# Tuning an antibody Fv against a Shewanella UPF0033 domain-containing protein

This site on the Shewanella UPF0033 domain-containing protein poses a mixed chemical problem. Its helices set nonpolar side chains beside charged ones, while neighboring loops expose polar backbone groups, so a binder has to displace water without leaving polar atoms unpaired.

Target sequence: MNMKTVDARGLSCPTPVVLTMQALEVAQDFKVLVDNPVALERITRMLKDKHNIVPSIENEGDDIIIHVQ

Starting Fv: VH: QVQLVQSGAEVKKPGASVKVSCRASGYNLKFSVASWVRQAPGQGLEWMGWILPAIGDTDYSQKLQGRVTMTTDTSTNTVYMELRTLQSDDTAVYYCARIFYDRGDINGGGGMQVWGQGTTVTVSS VL: DVVMTQSPLSLPVTLGQPASISCRSSQSLLNSKGNNYLNWFQQGPGQSPRRLIYKASNRASGVPDRFSGSGSGTDFTLKISRVEAEDVGVYYCMQDLQSEPTFGGGTKVEIK

The predicted pose of the binder on its target:
């Protein structure tokens, strides 16, 4: 299983959104790592509003894993 | 070479609108954030908002919400900022820019920071 | 809103000497991973701004090594080790941890 991982930790909003959009063009199943609650909100909203995707959210300490399926 | 080139200076009356263009060359706006920042005479920098051209996603400063609209024309690699209901205190130089850190373009290079040359908008009666 | 306070407001400098500019944030800019969301910009007379420093201490591409950033949390410093004539202008800090970025009021650097 070669699941793509987008590591967007330490990046200012809106860069994590850009990286997620790039991943959507080449993958159906991937995860995004963020450590900024603003990034989580923006990515989730973009996925719902523009792609009709409701991602699964996993918290690992202060890291947030966004599972896009 | 990476550049942002803005439209020319404008003189407006209070209550009018202005639409400033910003054309990118040397890179594709599709996966890059475009921000707008303004600077009143003798004052500091004020962030106005950003647009993500690929999907038209925007975020505007709370102060300007309702008066500003940012759009894109992907066929000309251009973004636009329109500010409505102009007042005299909207007199400023308006910049488009990449102001946020990123890991670079989609080639994986270091992030390029680029600012347009600025567009002077004068609002006077 | 996160308020960014710079000092001094005006900084006359002698060519070849060091200069130091302070920026204070009303809220911590440090995330749980140790990244400080603080940037420094320079705007020369009649010119567009350009970014010098991101994440508090990282020089942007093409920025000379006489510029350095330091600090964490709420207190940050930009240093110029040896001021050159081209370094005149206004320097701004900016936070981008919160949803709406905010700039400091600026520090004007000019040659004595």
């Amino acid at each position: 299983m070669n699941m793509k991982t987008v590591d967007a930790r330490g990046l200012s909003c809106p860069t994590p959104v850009v990286l997620t959009m790039q991943a959507l063009e080449v993958a159906q199943d991937f995860k995004v790592l963020v450590d900024n609650p603003v990034a989580l909100e923006r990515i989730t909203r973009m996925l719902k509003d523009k792609h009709n995707i409701v991602p699964s959210i996993e918290n690992e300490g202060d890291d947030i894993i966004i599972h896009v399926q | 070479q990476v550049q942002l080139v803005q439209s020319g200076a404008e003189v407006k009356k209070p209550g009018a609108s202005v639409k400033v263009s910003c054309r990118a060359s040397g890179y594709n706006l599709k996966f890059s954030v475009a921000s707008w920042v303004r600077q009143a005479p003798g004052q500091g920098l004020e962030w106005m908002g950003w647009i993500l051209p690929a999907i038209g996603d925007t975020d505007y400063s709370q102060k300007l919400q309702g008066r500003v609209t940012m759009t894109t024309d992907t066929s000309t690699n251009t973004v636009y900022m329109e500010l409505r209901t102009l007042q005299s205190d909207d007199t400023a130089v308006y910049y488009c820019a990449r102001i946020f850190y990123d890991r670079g373009d989609i080639n994986g290079g270091g992030g390029m920071q680029v600012w347009g040359q600025g567009t002077t908008v004068t609002v006077s009666s | 809103d996160v308020v960014m306070t710079q000092s001094p407001l005006s900084l006359p400098v002698t060519l070849g000497q060091p200069a130091s500019i302070s920026c204070r944030s009303s809220q911590s800019l440090l995330n749980s991973k140790g990244n400080n969301y603080l940037n420094w910009f320079q705007q020369g007379p009649g010119q567009s701004p350009r970014r010098l420093i991101y994440k508090a201490s990282n020089r942007a591409s093409g920025v000379p090594d006489r510029f350095s950033g330091s600090g964490s949390g709420t207190d940050f410093t930009l240093k110029i080790s040896r001021v050159e004539a081209e370094d005149v202008g206004v320097y701004y800090c900016m936070q981008d941890l919160q949803s709406e970025p905010t700039f400091g009021g600026g520090t004007k650097v000019e040659i004595k």

All structures are modelled, and each substitution's effect on binding is judged by computation rather than measured. Numbering runs sequentially along each chain, not by an antibody scheme.

## 1. Heavy-chain I106T

Heavy-chain Ile106, in CDR-H3, rests against target Gln22. With threonine, predicted affinity rises sharply, and this design becomes the current lead. Thr106 only grazes target Asp7, Leu11 and Leu19, but heavy-chain Tyr101 gains packing and a hydrogen bond with target Thr15, and light-chain Lys33 bonds to the backbone of target Asp7. The benefit may be indirect, with neighboring loops settling closer.

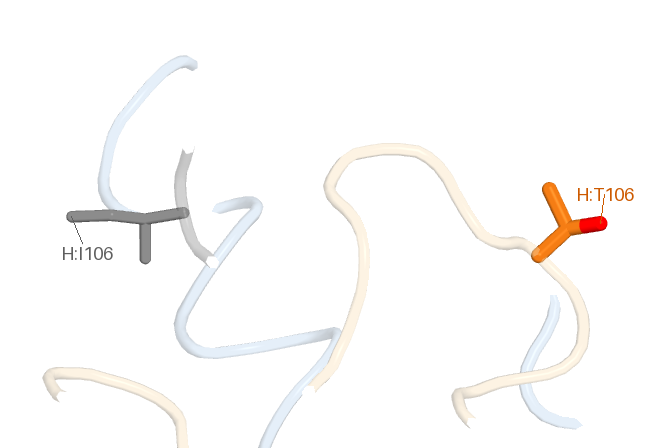
Heavy-chain I106T, with the old binder overlaid on the new pose, the old side chain gray and the new orange; target residues, blue in other close-ups, are too distant to draw. Each close-up shows one of several predicted models, with close polar atoms joined by dashes; a bond that most other predictions lack is treated as absent in the text.

## 2. Heavy-chain F31I and light-chain S99D

Heavy-chain Phe31 (CDR-H1) covers target Met21, Gln22 and Glu25, while light-chain Ser99 (CDR-L3) has no stable contact. The pair scores far below the current lead. Ile31 keeps only Gln22, and Asp99 meets target Val38. Heavy-chain Lys30 loses its salt bridge to target Glu25, and heavy-chain Ile55 leaves target Met46 and Lys50. This trial alone cannot apportion the blame.

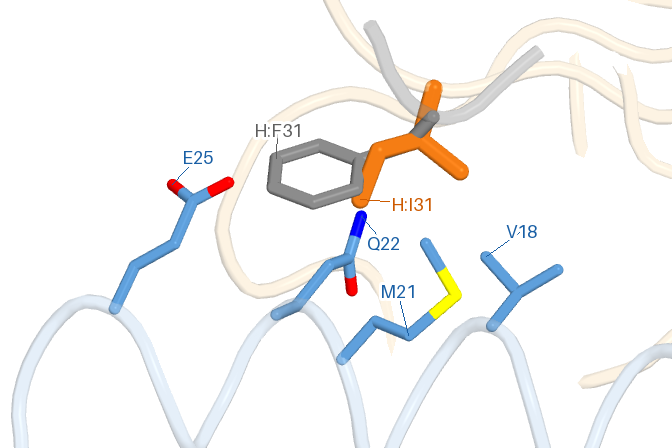
Heavy-chain F31I beside target Val18, Met21, Gln22 and Glu25.

## 3. Heavy-chain F31G

Glycine removes the ring that lies on target Met21, Gln22 and Glu25. Computed binding goes down. Gly31 makes no lasting contact and the heavy-chain Lys30 salt bridge breaks, although the backbone of heavy-chain Tyr101 gains a bond to Gln22. The ring probably both covers the helix and positions its neighbor.

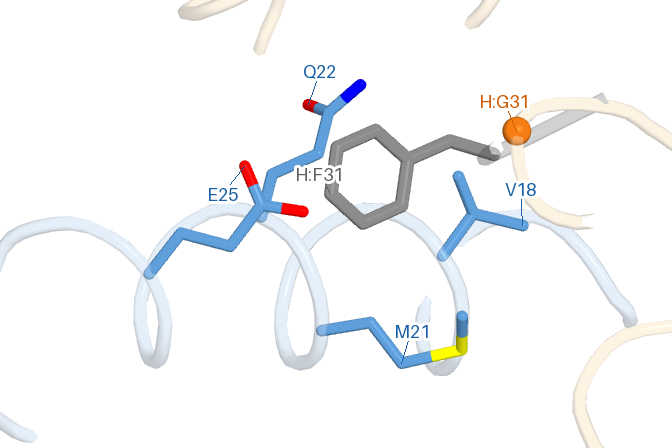
Heavy-chain F31G with target Val18, Met21, Gln22 and Glu25.

## 4. Heavy-chain F31I

Isoleucine alone now replaces Phe31 on the same helical patch. Predicted affinity falls steeply, so this substitution could account for trial 2. Ile31 touches target Val18, Met21 and Gln22, but the heavy-chain Lys30 salt bridge disappears, as do bonds from light-chain Asn31 and Lys33 to the target backbone. Shape seems to matter beyond hydrophobicity: a branched side chain may disturb the fit more than an absent one.

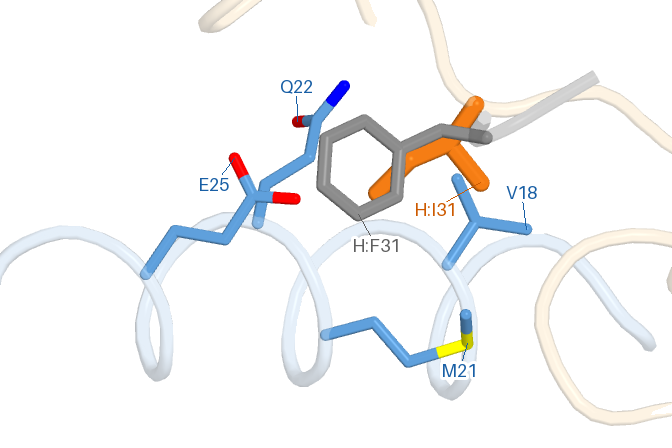
Heavy-chain F31I near target Val18, Met21, Gln22 and Glu25.

## 5. Heavy-chain A54K

Heavy-chain Ala54, in CDR-H2, just brushes target Met21. Lysine scores far below the current lead. It lies against Met21 and forms a salt bridge with target Glu25, but the pose shifts. Heavy-chain Leu52 leaves target Val18, and light-chain Lys33 nears the like-charged target Arg9 while pairing with target Asp63. The new ion pairs apparently cannot repay the disturbed fit.

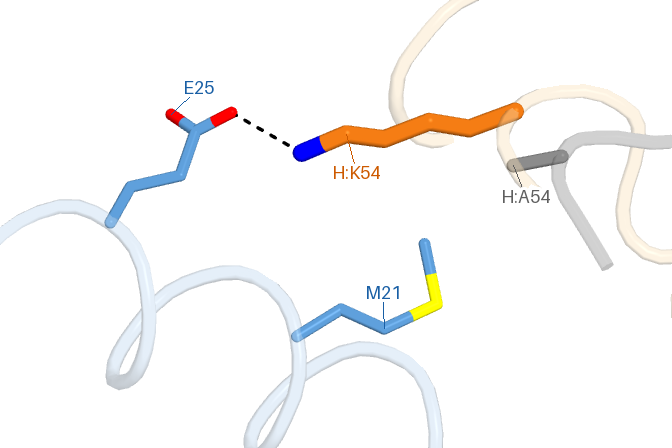
Heavy-chain A54K with target Met21 and Glu25.

## 6. Heavy-chain T106R and light-chain N31F

Heavy-chain Thr106 skims target Asp7, Leu11 and Leu19; light-chain Asn31 (CDR-L1) hydrogen-bonds to the backbone of target Gly10. Computed binding goes down sharply. Arg106 only grazes Asp7, while Phe31 lies on target Asp35, Asn36 and Pro37 in a shifted pose that costs CDR-H2 contacts with target Arg42, Arg45 and Met46. Phenylalanine cannot replace the amide's hydrogen bond, though either substitution could be responsible.

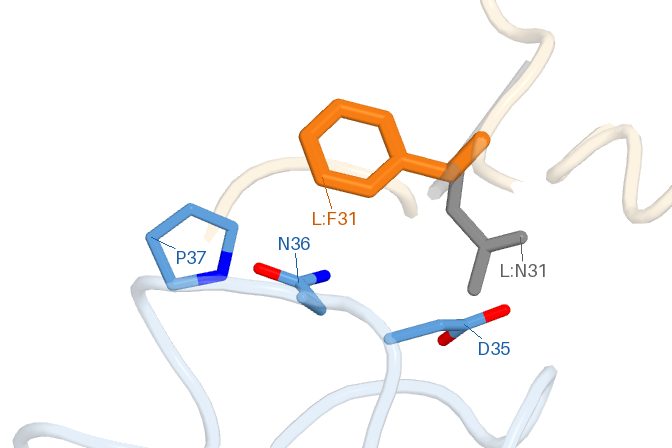
Light-chain N31F with target Asp35, Asn36 and Pro37, the old binder overlaid on the new pose.

## 7. Heavy-chain T58V

Heavy-chain Thr58 (CDR-H2) bonds through its backbone to target Arg42. Predicted affinity holds about level with valine, and the current lead stays. The bond survives, presumably because it needs no side-chain hydroxyl.

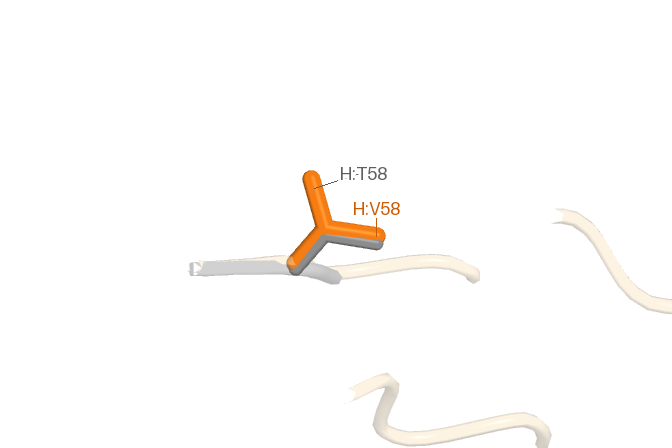
Heavy-chain T58V, with no target residue close enough to draw.

## 8. Light-chain Y37R and S99D

Light-chain Tyr37 (CDR-L1) lightly touches target Leu11, and light-chain Ser99 lacks a steady partner. Predicted affinity rises, and both substitutions enter the current lead. Arg37 remains marginal, whereas Asp99 sits against target Cys13 and hydrogen-bonds to its backbone and to target Asn36. Bonds also form from light-chain Ser32 to target Gly10 and from heavy-chain Tyr101 to target Gln22. A carboxylate plausibly suits these loops' hydrogen-bond donors, but neither substitution is tested alone.

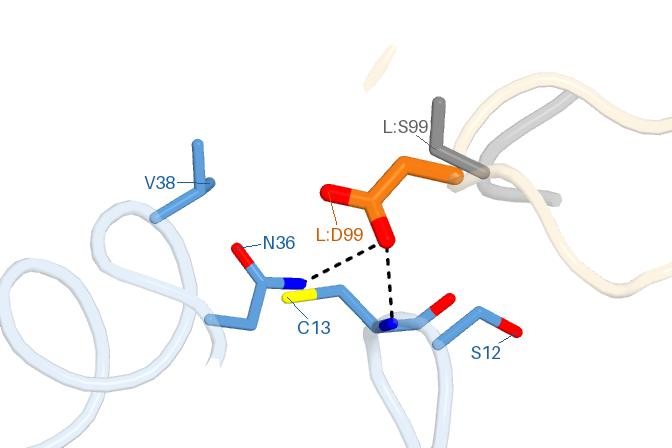
Light-chain S99D among target Ser12, Cys13, Asn36 and Val38.

## 9. Heavy-chain L52M and light-chain D99Q

Heavy-chain Leu52 (CDR-H2) nestles against target Val17, Val18 and Met21, while light-chain Asp99 links target Cys13 and Asn36. This variant scores far below the current lead. Met52 trades Met21 for target Pro14, Gln99 keeps only the Cys13 backbone bond, and light-chain Lys33 loses its bonds to target Asp7 and Arg9. Both changes may contribute.

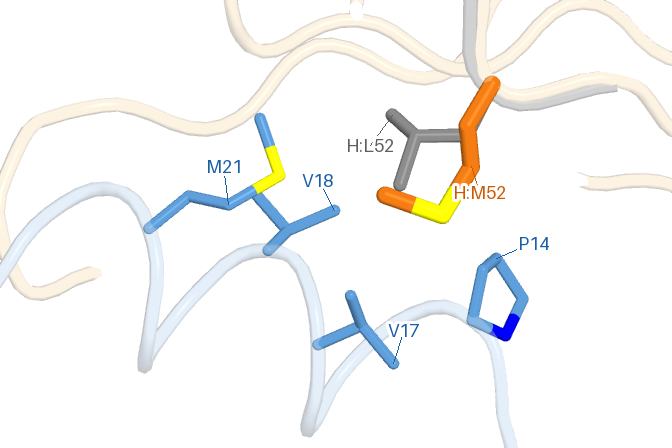
Heavy-chain L52M with target Pro14, Val17, Val18 and Met21.

## 10. Heavy-chain Y101T and light-chain K33H

Heavy-chain Tyr101 (CDR-H3) engages target Thr15, Val18 and Gln22; light-chain Lys33 (CDR-L1) bonds to the backbone of target Asp7 and Arg9. Computed binding is essentially unchanged, and neither substitution is kept. Thr101 retains the Gln22 bond and meets target Leu19, His33 still bonds to Asp7 and Arg9, and heavy-chain Arg103 settles onto Gln22. New contacts may offset lost ones.

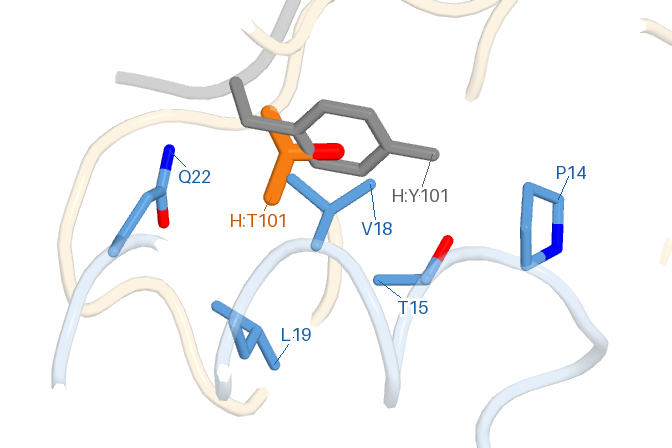
Heavy-chain Y101T with target Pro14, Thr15, Val18, Leu19 and Gln22.

## 11. Light-chain L97V

Light-chain Leu97 (CDR-L3) makes glancing contact with target Ser12. Valine scores about level with the current lead and is not adopted. It touches Ser12 just as lightly, suggesting a peripheral side chain, while light-chain Lys33 adds contact with target Leu11.

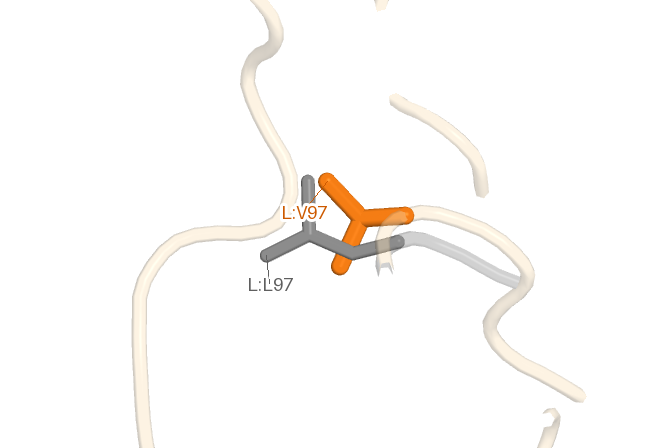
Light-chain L97V, with no target residue within drawing range.

## 12. Heavy-chain L52T

Threonine replaces the leucine covering target Val17, Val18 and Met21. Predicted affinity falls. Thr52 reaches only Met21, and light-chain Lys33 loses its bonds to the target backbone. A shorter, more polar side chain probably covers the valines poorly.

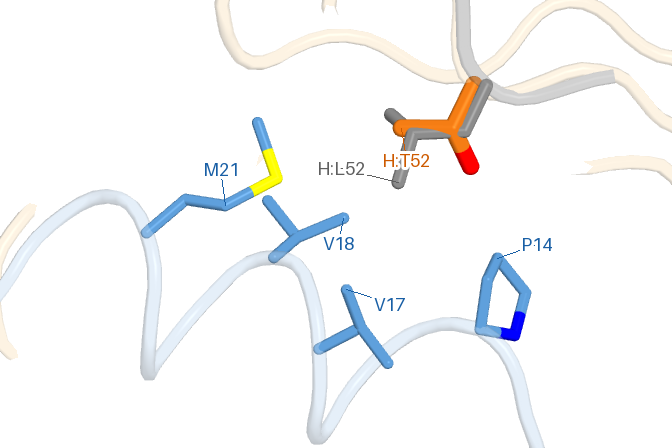
Heavy-chain L52T beside target Pro14, Val17, Val18 and Met21.

## 13. Heavy-chain W50D

Heavy-chain Trp50 (CDR-H2) spans target Cys13, Pro14 and Arg42. With aspartate, computed binding goes down. Asp50 scarcely reaches Pro14 or Arg42 and forms no salt bridge, while heavy-chain Thr58 loses its Arg42 bond. Complementary charge seems a poor replacement for the broad indole surface.

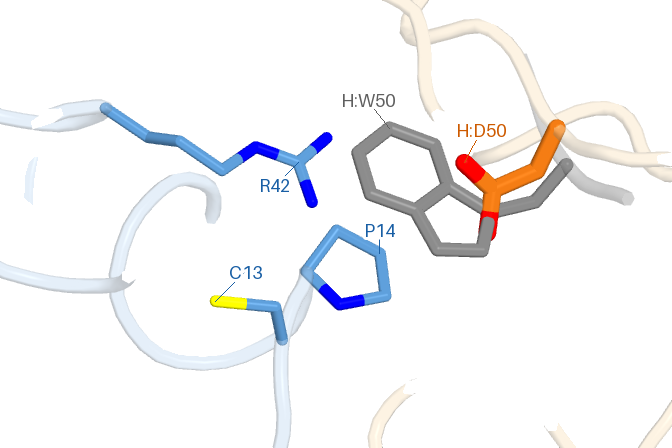
Heavy-chain W50D with target Cys13, Pro14 and Arg42.

## 14. Heavy-chain F31N and R103Y

Heavy-chain Phe31 lies across target Met21, Gln22 and Glu25, while heavy-chain Arg103 (CDR-H3) skims target Gln22 and Val26. The pair scores below the current lead. Neither new residue holds a contact, and heavy-chain Tyr101 loses its Gln22 bond. Losing the Phe31 ring is a plausible cause given earlier trials, though it is not isolated here.

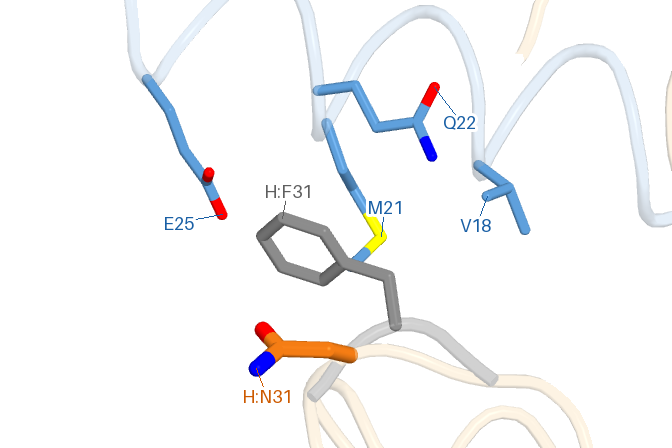
Heavy-chain F31N with target Val18, Met21, Gln22 and Glu25.

## 15. Light-chain L97I

Isoleucine replaces the leucine that grazes target Ser12. Predicted affinity hardly moves, leaving the current lead in place. Ile97 makes the same faint contact, so branching appears unimportant here.

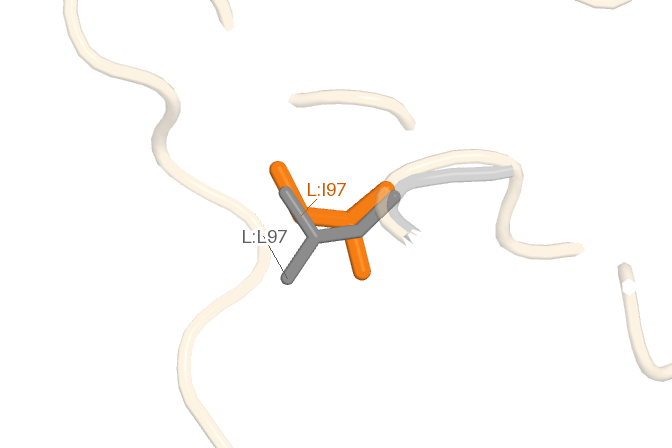
Light-chain L97I, with no target residue near enough to show.

## 16. Heavy-chain W50F

Phenylalanine puts a smaller ring where Trp50 meets target Cys13, Pro14 and Arg42. Computed binding goes down. Phe50 keeps Cys13 and Pro14 but misses Arg42, and light-chain Lys33 loses its bond to target Arg9. Together with W50D, this suggests that tryptophan's reach matters.

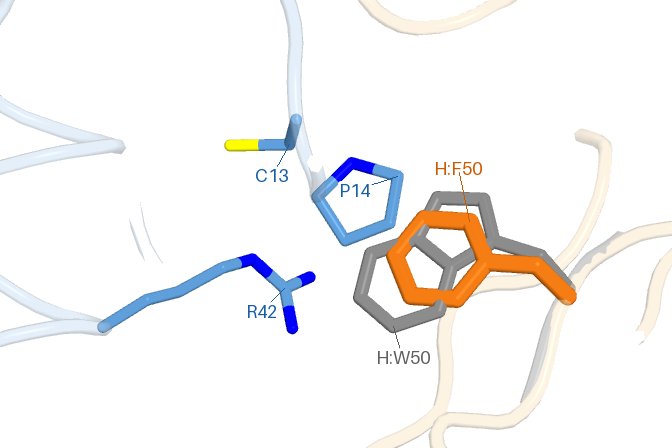
Heavy-chain W50F beside target Cys13, Pro14 and Arg42.

## 17. Heavy-chain R103E

Glutamate reverses the charge of a residue that brushes target Gln22 and Val26. It scores on a par with the current lead and is not retained. Glu103 finds no stable partner, so this position likely faces mostly solvent.

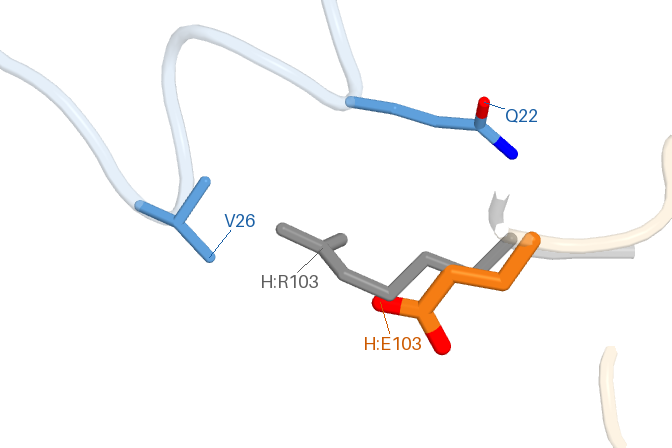
Heavy-chain R103E with target Gln22 and Val26.

## 18. Heavy-chain F31W and I55F

Heavy-chain Phe31 contacts target Met21, Gln22 and Glu25; heavy-chain Ile55 (CDR-H2) bridges target Met21, Met46 and Lys50. With both enlarged, predicted affinity falls. Trp31 keeps the same partners, but Phe55 loses Met21, and light-chain Lys33 releases the target backbone. Extra bulk at either position may unsettle the fit.

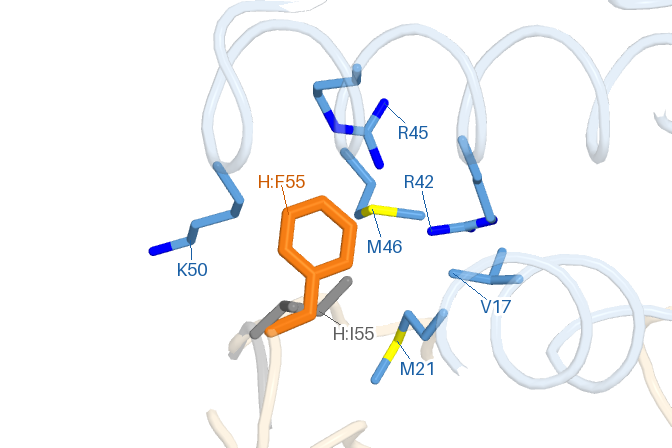
Heavy-chain I55F with target Val17, Met21, Arg42, Arg45, Met46 and Lys50.

## The final design

The best design comes from trial 8 and carries heavy-chain I106T with light-chain Y37R and S99D. It scores far above the start, and its interface is predicted with confidence.

Final Fv: VH: QVQLVQSGAEVKKPGASVKVSCRASGYNLKFSVASWVRQAPGQGLEWMGWILPAIGDTDYSQKLQGRVTMTTDTSTNTVYMELRTLQSDDTAVYYCARIFYDRGDTNGGGGMQVWGQGTTVTVSS VL: DVVMTQSPLSLPVTLGQPASISCRSSQSLLNSKGNNRLNWFQQGPGQSPRRLIYKASNRASGVPDRFSGSGSGTDFTLKISRVEAEDVGVYYCMQDLQDEPTFGGGTKVEIK

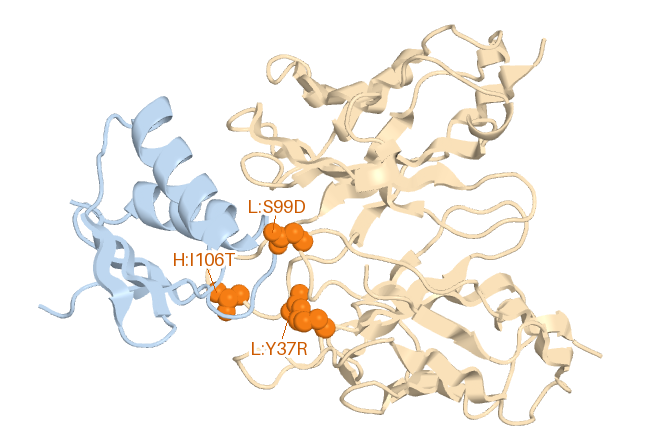
The final complex, with the target pale blue, the binder pale orange and the substituted side chains as orange spheres.

## What this target wants from a binder

The predictions favor closely fitted nonpolar heavy-chain residues: Phe31 over target Met21, Gln22 and Glu25, Leu52 over target Val17, Val18 and Met21, and Trp50 reaching from target Pro14 to Arg42. Heavy-chain Ile55 extends this patch. Around it, heavy-chain Lys30 pairs with target Glu25, and heavy-chain Asp57 and Asp59 with target Arg42, although these charges are never varied.

Along the target's loops, the models favor hydrogen-bonding light-chain residues at positions 31 to 33, and Asp99 introduced together with Arg37. At heavy-chain 106 they prefer small, polar threonine to isoleucine. Heavy-chain 58 and 103 and light-chain 97 tolerate the single substitutions tried.

The predictions argue against shrinking heavy-chain 31, 50 or 52, or placing lysine at heavy-chain 54, where a new salt bridge comes with a shifted pose and much lower predicted affinity.